# Designing a minibinder against a LuxR-type regulator

The target is a LuxR C-terminal-related transcriptional regulator from Streptomycetaceae, or possibly one domain of it. The site is largely helical, with a short loop, and offers both nonpolar and charged side chains to a 91-residue helical minibinder.

Target sequence: MHQLITHACPECASSPTGSRQGCGGPTDLERELLALLAQGLTDATVAKRLNMSLRTERRMVAELMRRLGASGRFEAGVKAARRRWI

Starting binder sequence: MSLEEKIEKIVDKIVEKFKFDEEQKEQFKKLLTPEFLELAKELVKNGEIEALRAGIAFGGFYEAIFDDEDEEKKQKLQEEIFEAFIELAKQ

Backbone model:
């Protein structure tokens, strides 16, 4: 299983579903998305940069927020930084 | 002055600088929850400046208020919010 892009927990990385339920770090794509958002780019620009639809980008952000246990985007950014995801 | 008065002063400054209409002002104020304010103050007190910047950048303040893709205006808004909360925490 070589889909691990960070120092994520091996048990979460080996999950057949690819679940990120508070264990392990972001994938390469997720980390790239987080880095672009941390630079202050709009969601639309991030989606264009990553060659995905805006709807897909927003869905990824929502999933990352759930994994971080964040109730809002500000808190999500804080938690991502604290965990060194960005 | 009280924390509430300091927050209102910050809101008024940003509303005036960016020319928020009433709907935009309301959307901005909705983001300034007690939970946000306490976390922002904690970050500054602990010296977690990178986390504060990430939170503001990730936080969707621009997207909640504006419908366009003006990257420069987004960055200016984020910087104004950052500076306001750094100043607030110094008091």
């Amino acid at each position: 299983m070589h889909q691990l892009i960070t120092h994520a927990c091996p048990e979460c990385a080996s999950s057949p579903t690819g679940s990120r339920q508070g264990c392990g770090g972001p994938t390469d794509l997720e980390r790239e998305l987080l880095a672009l958002l941390a630079q202050g780019l709009t969601d639309a620009t991030v989606a264009k940069r990553l060659n995905m639809s805006l709807r897909t980008e927003r869905r990824m952000v929502a999933e990352l927020m759930r994994r971080l246990g964040a109730s809002g985007r500000f808190e999500a950014g804080v938690k991502a930084a604290r965990r060194r995801w960005i | 002055m009280s924390l509430e008065e300091k927050i209102e002063k910050i809101v008024d400054k940003i509303v005036e600088k960016f020319k928020f209409d009433e709907e935009q002002k309301e959307q901005f104020k909705k983001l300034l929850t007690p939970e946000f304010l306490e976390l922002a103050k904690e970050l500054v007190k602990n010296g977690e400046i990178e986390a504060l910047r990430a939170g503001i950048a990730f936080g969707g303040f621009y997207e909640a208020i504006f419908d366009d893709e003006d990257e420069e205006k987004k960055q200016k808004l984020q910087e104004e919010i950052f500076e306001a909360f750094i100043e607030l925490a110094k008091q």

All structures here are computed, and every binding outcome is judged from those models rather than measured. Each variant is built on the working design, the best so far, and compared with it. Changes always refer to the binder.

## The charged rim and the Phe58 pocket

The first variant is Glu42Arg/Glu69Lys. Glu42 forms a salt bridge with target Arg82, while Glu69, in a loop, lies against target Ala44 and pairs with target Lys48. Binding is predicted to deteriorate. Arg42 finds no stable partner, and Lys69 only grazes target Ala44. Both changes bring positive charge toward basic target residues, a plausible cost, though their shares cannot be separated here.

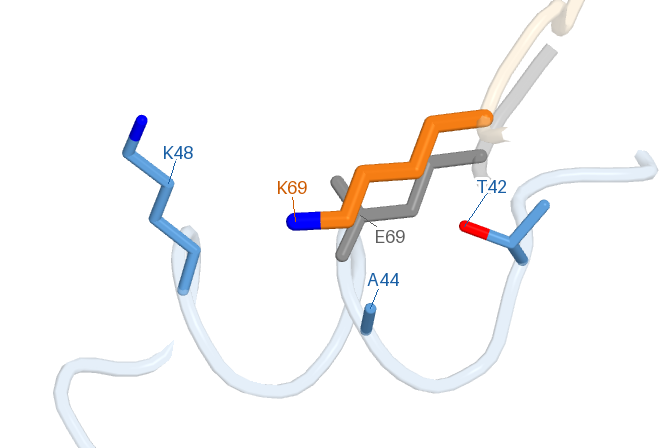
Glu69Lys near target Thr42, Ala44 and Lys48, with the old side chain gray, the new one orange and target residues blue. Throughout, dashed lines are the polar contacts of just the one model drawn; the description keeps to bonds found in a majority of the models.

Leu43Asp/Glu69Trp alters the same loop residue and a helix 3 leucine that rests on target Val78. When these changes enter the working design, predicted binding declines. Asp43 pairs with target Arg82, Trp69 makes no lasting contact, and the binder shifts so that other residues replace its Leu39 and Leu52 against target Phe74. The new salt bridge apparently fails to repay the contacts surrendered.

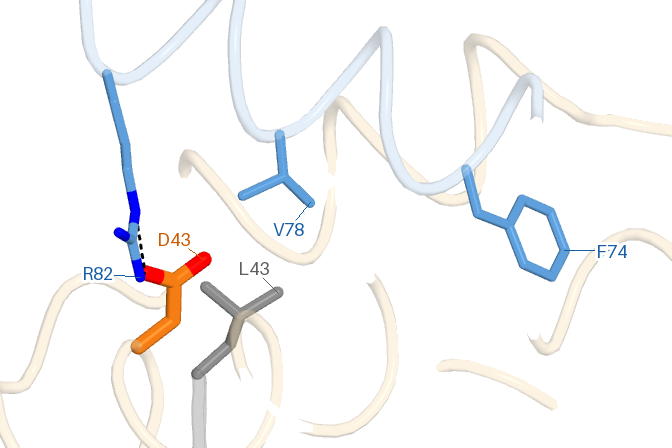
Leu43Asp with target Phe74, Val78 and Arg82.

Next comes Phe58Trp/Glu71Val. Phe58, on helix 4, sits among target Leu34, Leu37 and Gly77 and makes a backbone hydrogen bond to target Arg73. Glu71, on helix 6, touches target Leu41 and hydrogen-bonds to target Thr42 and Thr45. The pair is expected to lower affinity. Trp58 adds packing against target Arg73 and Ala76 but loses the backbone bond, and Val71 retains only target Leu41. A poorer ring fit or the missing hydrogen bonds could be responsible.

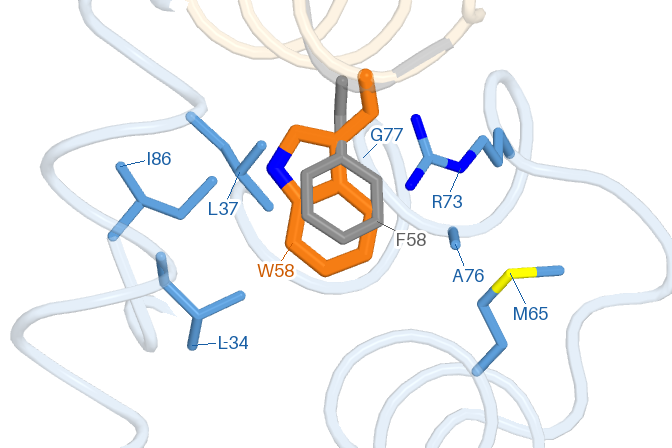
Phe58Trp among target Leu34, Leu37, Arg73, Ala76 and Gly77.

Leu43Glu/Phe58Tyr revisits the leucine on target Val78 and the ring beside target Leu34 and Leu37. The predicted effect on affinity is strongly detrimental. Glu43 still touches target Val78 and pairs with target Arg82, while binder Glu42 loses that partner. Tyr58 keeps the backbone bond and reaches target Ala76. Placing a carboxylate and a hydroxyl against mostly nonpolar surfaces may cost more than these contacts return.

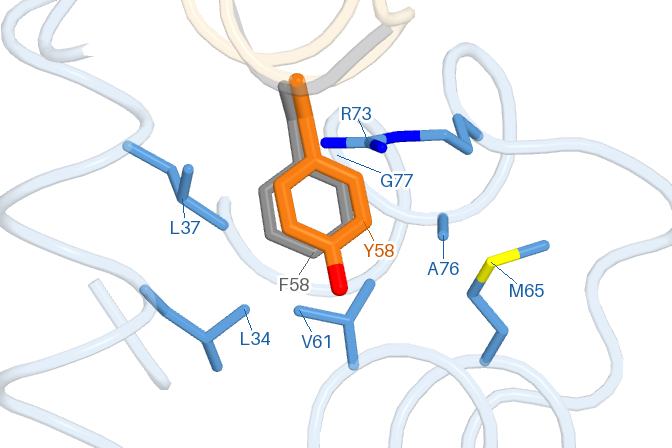
Phe58Tyr among target Leu34, Leu37, Arg73, Ala76 and Gly77.

Glu42Arg/Phe58Trp replaces both a partner of target Arg82 and that same pocket ring. With this variant, binding is expected to decrease sharply. Arg42 again has no stable contact, whereas Trp58 fills the pocket and this time preserves the backbone bond. Every variant with a larger ring has lost ground, suggesting that phenylalanine fits better, although each carries a second change. The working design remains the starting sequence.

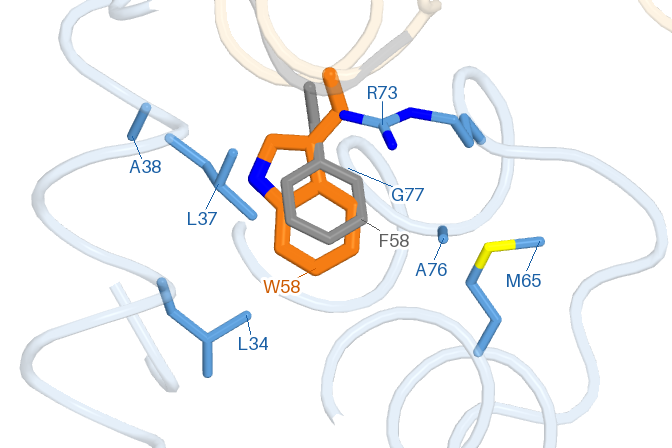
Phe58Trp among target Leu34, Leu37, Ala38, Arg73 and Gly77.

## The surface around target Phe74

In Gly59Ser/Gln78Asn, the original residues are peripheral: Gly59 brushes target Arg73 and Phe74, and Gln78 brushes target Gly40. Binding is predicted to improve. Ser59 remains just as lightly engaged and Asn78 has no persistent contact, so the contacts do not explain the gain. Both changes join the working design.

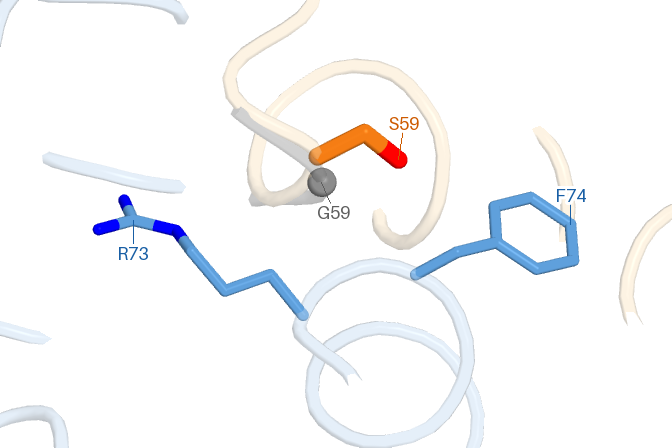
Gly59Ser beside target Arg73 and Phe74.

Phe36Asn/Leu43Arg/Leu52Phe/Ala54Met changes a broad patch. Phe36, Leu43 and Leu52 surround target Phe74, Leu43 also covers target Val78, and Ala54 lies just within reach of target Gly77, Ala81 and Ile86. When these changes are introduced, predicted binding falls steeply. Asn36 and Phe52 still meet target Phe74, and Met54 presses against target Ala38, Ala81 and Ile86. Arg43 leaves the target ring and approaches target Arg82, which loses its bridge to binder Glu42. Charge repulsion, added polarity and crowding are all possible causes.

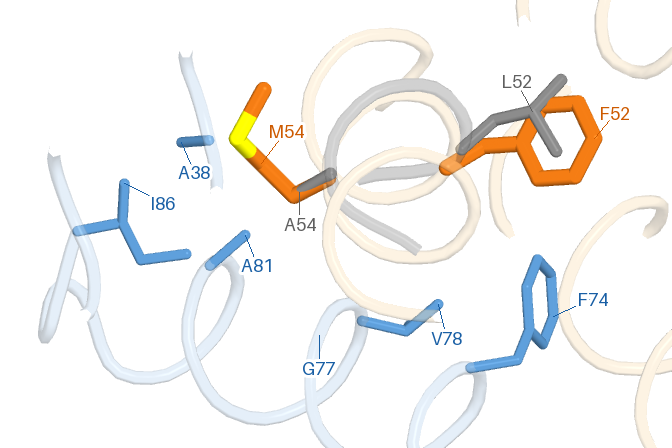
Ala54Met and Leu52Phe with target Ala38, Phe74, Val78, Ala81 and Ile86.

Ala51Leu/Ser59Trp enlarges an alanine on target Val78 and the serine that skirts target Arg73 and Phe74. The pair is expected to leave affinity essentially intact. Leu51 extends to target Ala81 and Arg82, and Trp59 settles against target Phe74, while binder Glu42 loses its salt bridge. These positions seem to have room for bulk without clearly rewarding it, and neither change is kept.

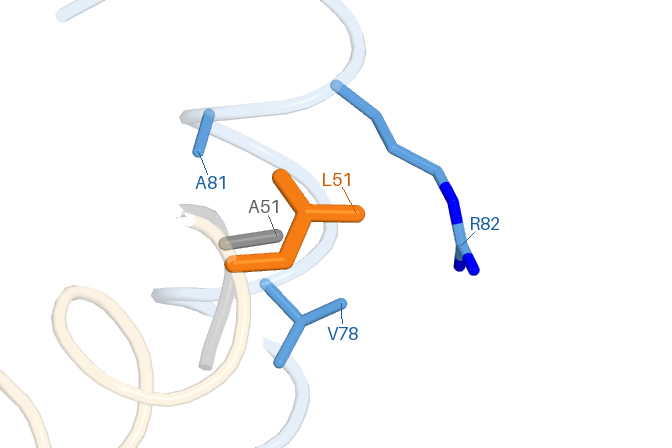
Ala51Leu with target Val78, Ala81 and Arg82.

Phe36Leu/Glu69Lys replaces a ring on target Phe74 and the loop glutamate, which now barely reaches target Ala44 and Lys48. No appreciable effect on affinity is expected. Leu36 maintains the contact with target Phe74, and Lys69 lies against target Ala44. Position 36 evidently need not be aromatic. Tolerance of Lys69 here also casts suspicion on Arg42 in the first variant, although the backgrounds differ. The working design is unchanged.

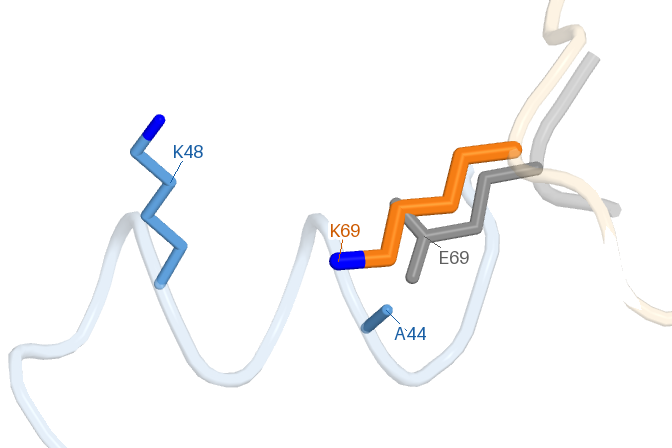
Glu69Lys beside target Ala44 and Lys48.

Gly55Met/Ile56Gln lies in helix 4, where Gly55 lightly touches target Arg73, Phe74, Gly77 and Val78, and Ile56 grazes target Phe74. With this variant, binding is expected to decrease greatly. Met55 meets target Phe74 and Val78, Gln56 contacts target Gly40, and the binder moves, separating its Leu52 from target Phe74 and its Phe58 from target Leu37. Glycine probably permits a close approach that methionine obstructs, though Gln56 may contribute.

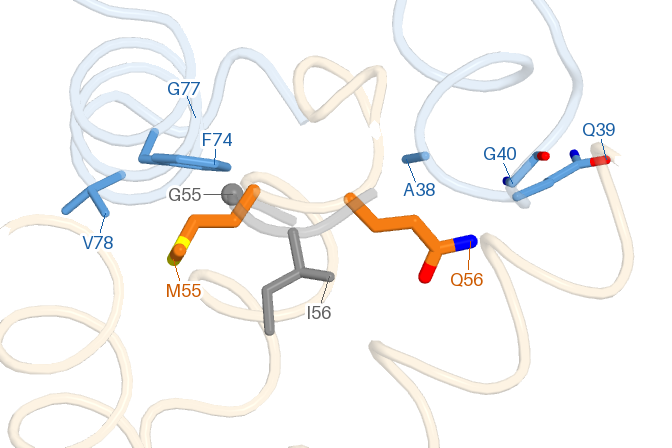
Gly55Met and Ile56Gln with target Gly40, Phe74, Gly77 and Val78.

## The target loop and the flanks of the site

Ser59Val/Glu71Leu changes the serine near target Phe74 and the glutamate that touches target Leu41 and hydrogen-bonds to target Thr42 and Thr45. Binding is predicted to hold steady. Val59 rests on target Phe74, while Leu71 keeps only target Leu41. The hydrogen bonds at position 71 thus appear dispensable, or else the added packing offsets their loss. Neither change is adopted.

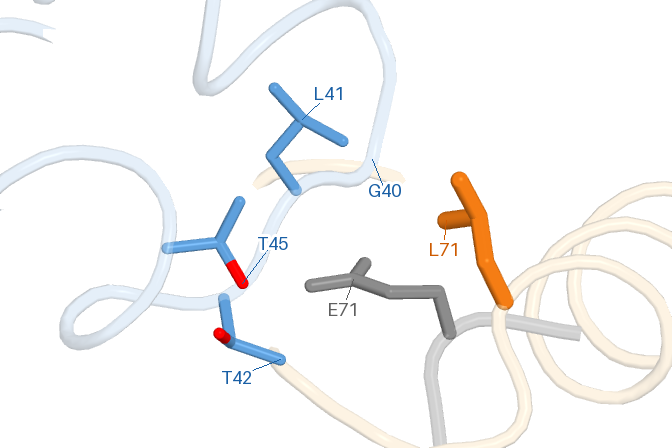
Glu71Leu with target Gly40, Leu41, Thr42 and Thr45.

Glu48Gln/Ala54Gln involves a loop glutamate paired with target Arg82 and the alanine facing target Gly77, Ala81 and Ile86. When both are introduced, predicted binding declines severely. Gln48 hydrogen-bonds to target Arg82, and binder Glu42 loses its bridge too. Gln54 pushes against target Ala81 and Ile86, while binder Phe58 parts from target Ala38. Both enlargements of position 54 accompany large losses, which suggests limited space, although neither is tested alone.

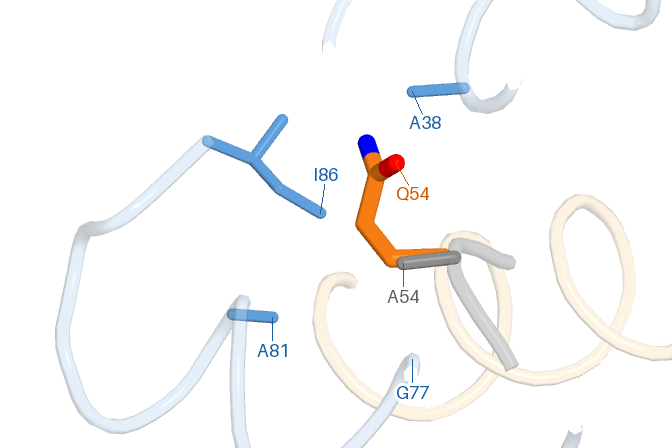
Ala54Gln with target Ala38, Gly77, Ala81 and Ile86.

In Phe36Met/Lys74Gln, the old ring lies on target Phe74, and the old lysine touches target Gly40 and hydrogen-bonds to the backbone of target Leu41. The pair is expected to raise affinity. Met36 preserves its contact, Gln74 only skims the target loop, and binder Glu71 gains a salt bridge to target Arg49. That bridge or the flexible fit of methionine may help, but neither change can take sole credit. Both are carried forward.

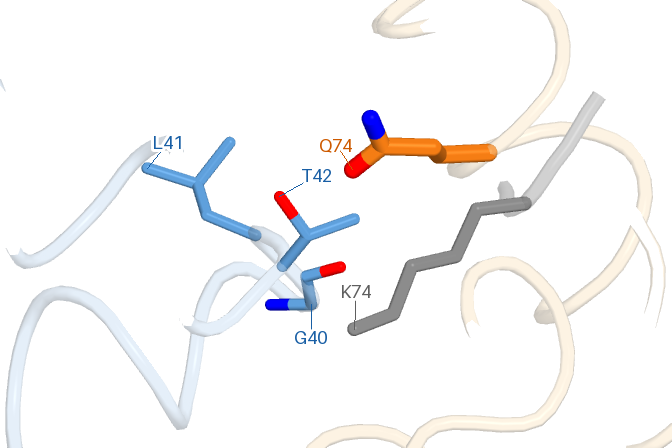
Lys74Gln beside target Gly40, Leu41 and Thr42.

Met36Leu/Leu52Thr/Tyr62Phe/Glu63Ser spans both sides of the site. Met36 and Leu52 contact target Phe74, and Tyr62 has no stable partner. Glu63, on helix 5, touches target Thr42 and pairs with target Arg58, but sits near the like charge of target Asp43. Little effect on affinity is expected. Leu36 holds its contact, Thr52 largely withdraws, and Phe62 and Ser63 meet target Thr42. Ser63 sheds both an attraction and a repulsion, so gains and losses may cancel. The working design stands.

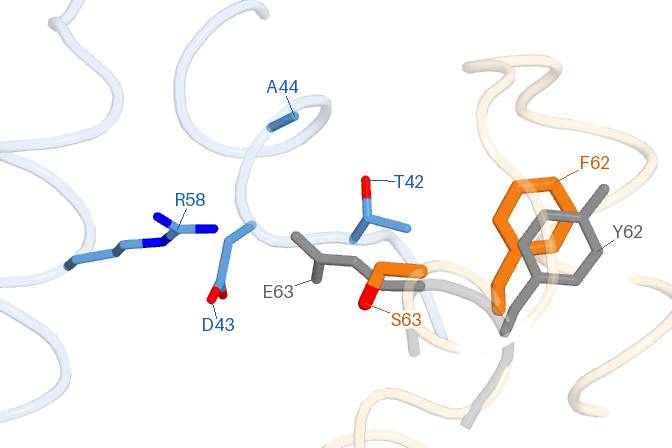
Glu63Ser and Tyr62Phe with target Thr42, Asp43, Ala44 and Arg58.

Next is Ala40Met/Ala51Phe/Ala57Gln/Asn78Thr. Ala51 and Ala57 rest on target Val78 and Ala38, respectively, while Ala40 grazes target Phe74 and Asn78 grazes target Gly40. With this variant, binding is expected to decrease. Met40 and Thr78 add little, Phe51 reaches target Ala81 and Arg82, and Gln57 spreads along the target loop, hydrogen-bonding to the backbone of target Ala38. However, binder Leu43 leaves target Phe74 and binder Glu42 loses its bridge. The added bulk may disturb existing packing.

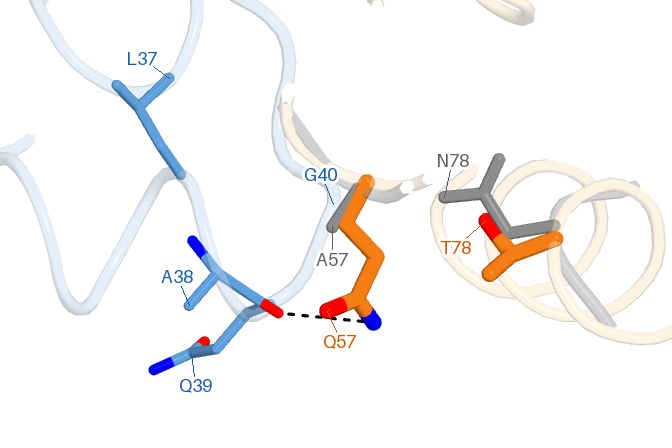
Ala57Gln and Asn78Thr with target Leu37, Ala38, Gln39 and Gly40.

Glu63Asp/Phe85Met shortens the glutamate paired with target Arg58 and replaces a helix 6 ring that touches target Phe74. Binding is predicted to stay about level. Asp63 remains near target Thr42 and Asp43 but loses the salt bridge, and Met85 makes no lasting contact. Neither lost interaction seems essential, and the changes are set aside.

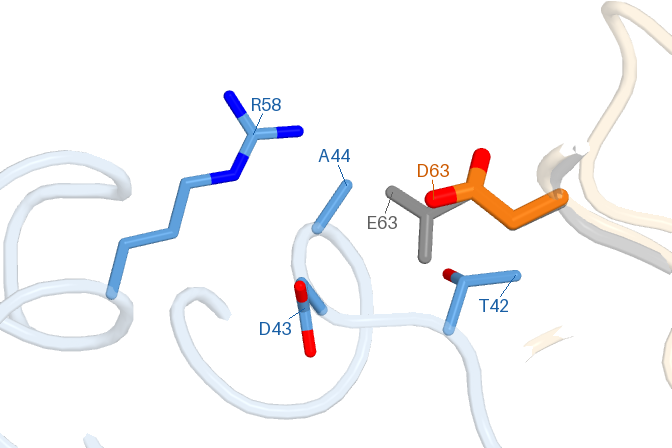
Glu63Asp with target Thr42, Asp43, Ala44 and Arg58.

In Ile10Met/Glu48Lys/Tyr62Ala/Glu71Asn, Ile10 and Tyr62 have no stable target contacts, Glu48 pairs with target Arg82, and Glu71 touches target Leu41 and pairs with target Arg49. When these changes are introduced, predicted binding improves. Met10, Lys48 and Ala62 hold no steady contact, but Asn71 lies against target Leu41 and Thr45 and hydrogen-bonds to target Thr42 and Thr45. Binder Phe58 also reaches target Ile86, and binder Glu63 bonds to the backbone of target Ala44. Better seating along the loop may outweigh the lost salt bridges, though no single change is isolated. All are kept.

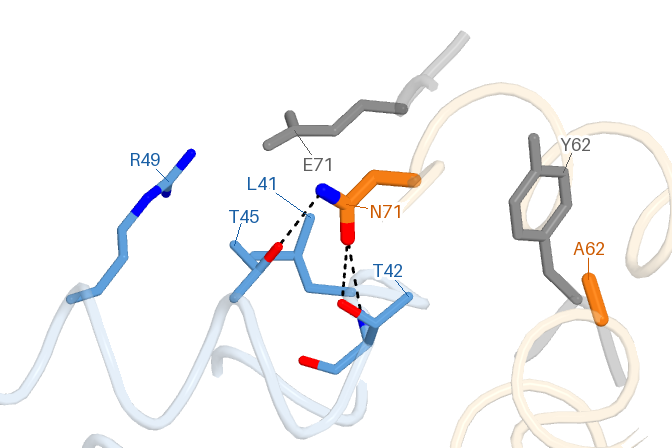
Glu71Asn and Tyr62Ala with target Leu41, Thr42, Thr45 and Arg49.

## The whole interface

This last variant is the best overall, with a confidently modelled interface and far better predicted binding than the start. It carries Ile10Met/Phe36Met/Glu48Lys/Gly59Ser/Tyr62Ala/Glu71Asn/Lys74Gln/Gln78Asn.

Final binder sequence: MSLEEKIEKMVDKIVEKFKFDEEQKEQFKKLLTPEMLELAKELVKNGKIEALRAGIAFSGFAEAIFDDEDNEKQQKLNEEIFEAFIELAKQ

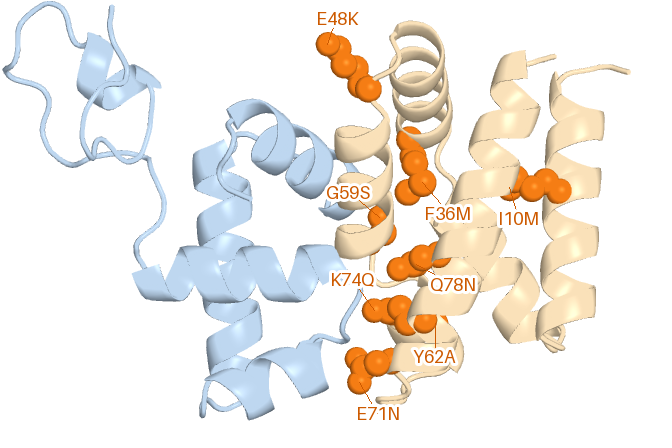
The final complex, with the target pale blue, the binder pale orange and side chains that differ from the start as orange spheres.

The predictions favor nonpolar cover for target Phe74 and Val78, supplied by binder Met36, Leu39, Leu43, Ala51, Leu52 and Phe85, with some latitude at positions 36, 51, 52 and 85. They favor phenylalanine at binder position 58, in the pocket lined by target Leu34, Leu37, Ala76 and Gly77, and small residues at binder positions 54, 55 and 57. Along the target loop, the best model uses neutral amides, binder Asn71, Gln74 and Gln75, to hydrogen-bond to the backbone and nearby threonines. Binder Glu63 and Glu69 pair with target Arg58 and Lys48, but such rim salt bridges appear replaceable, and those to target Arg82 disappear altogether.

Since changes are always tested in combination, the cautions remain inferences. The predictions disfavor charge at binder position 43, arginine at 42, larger rings at 58, and long side chains at 54 or 55, even when they add contacts.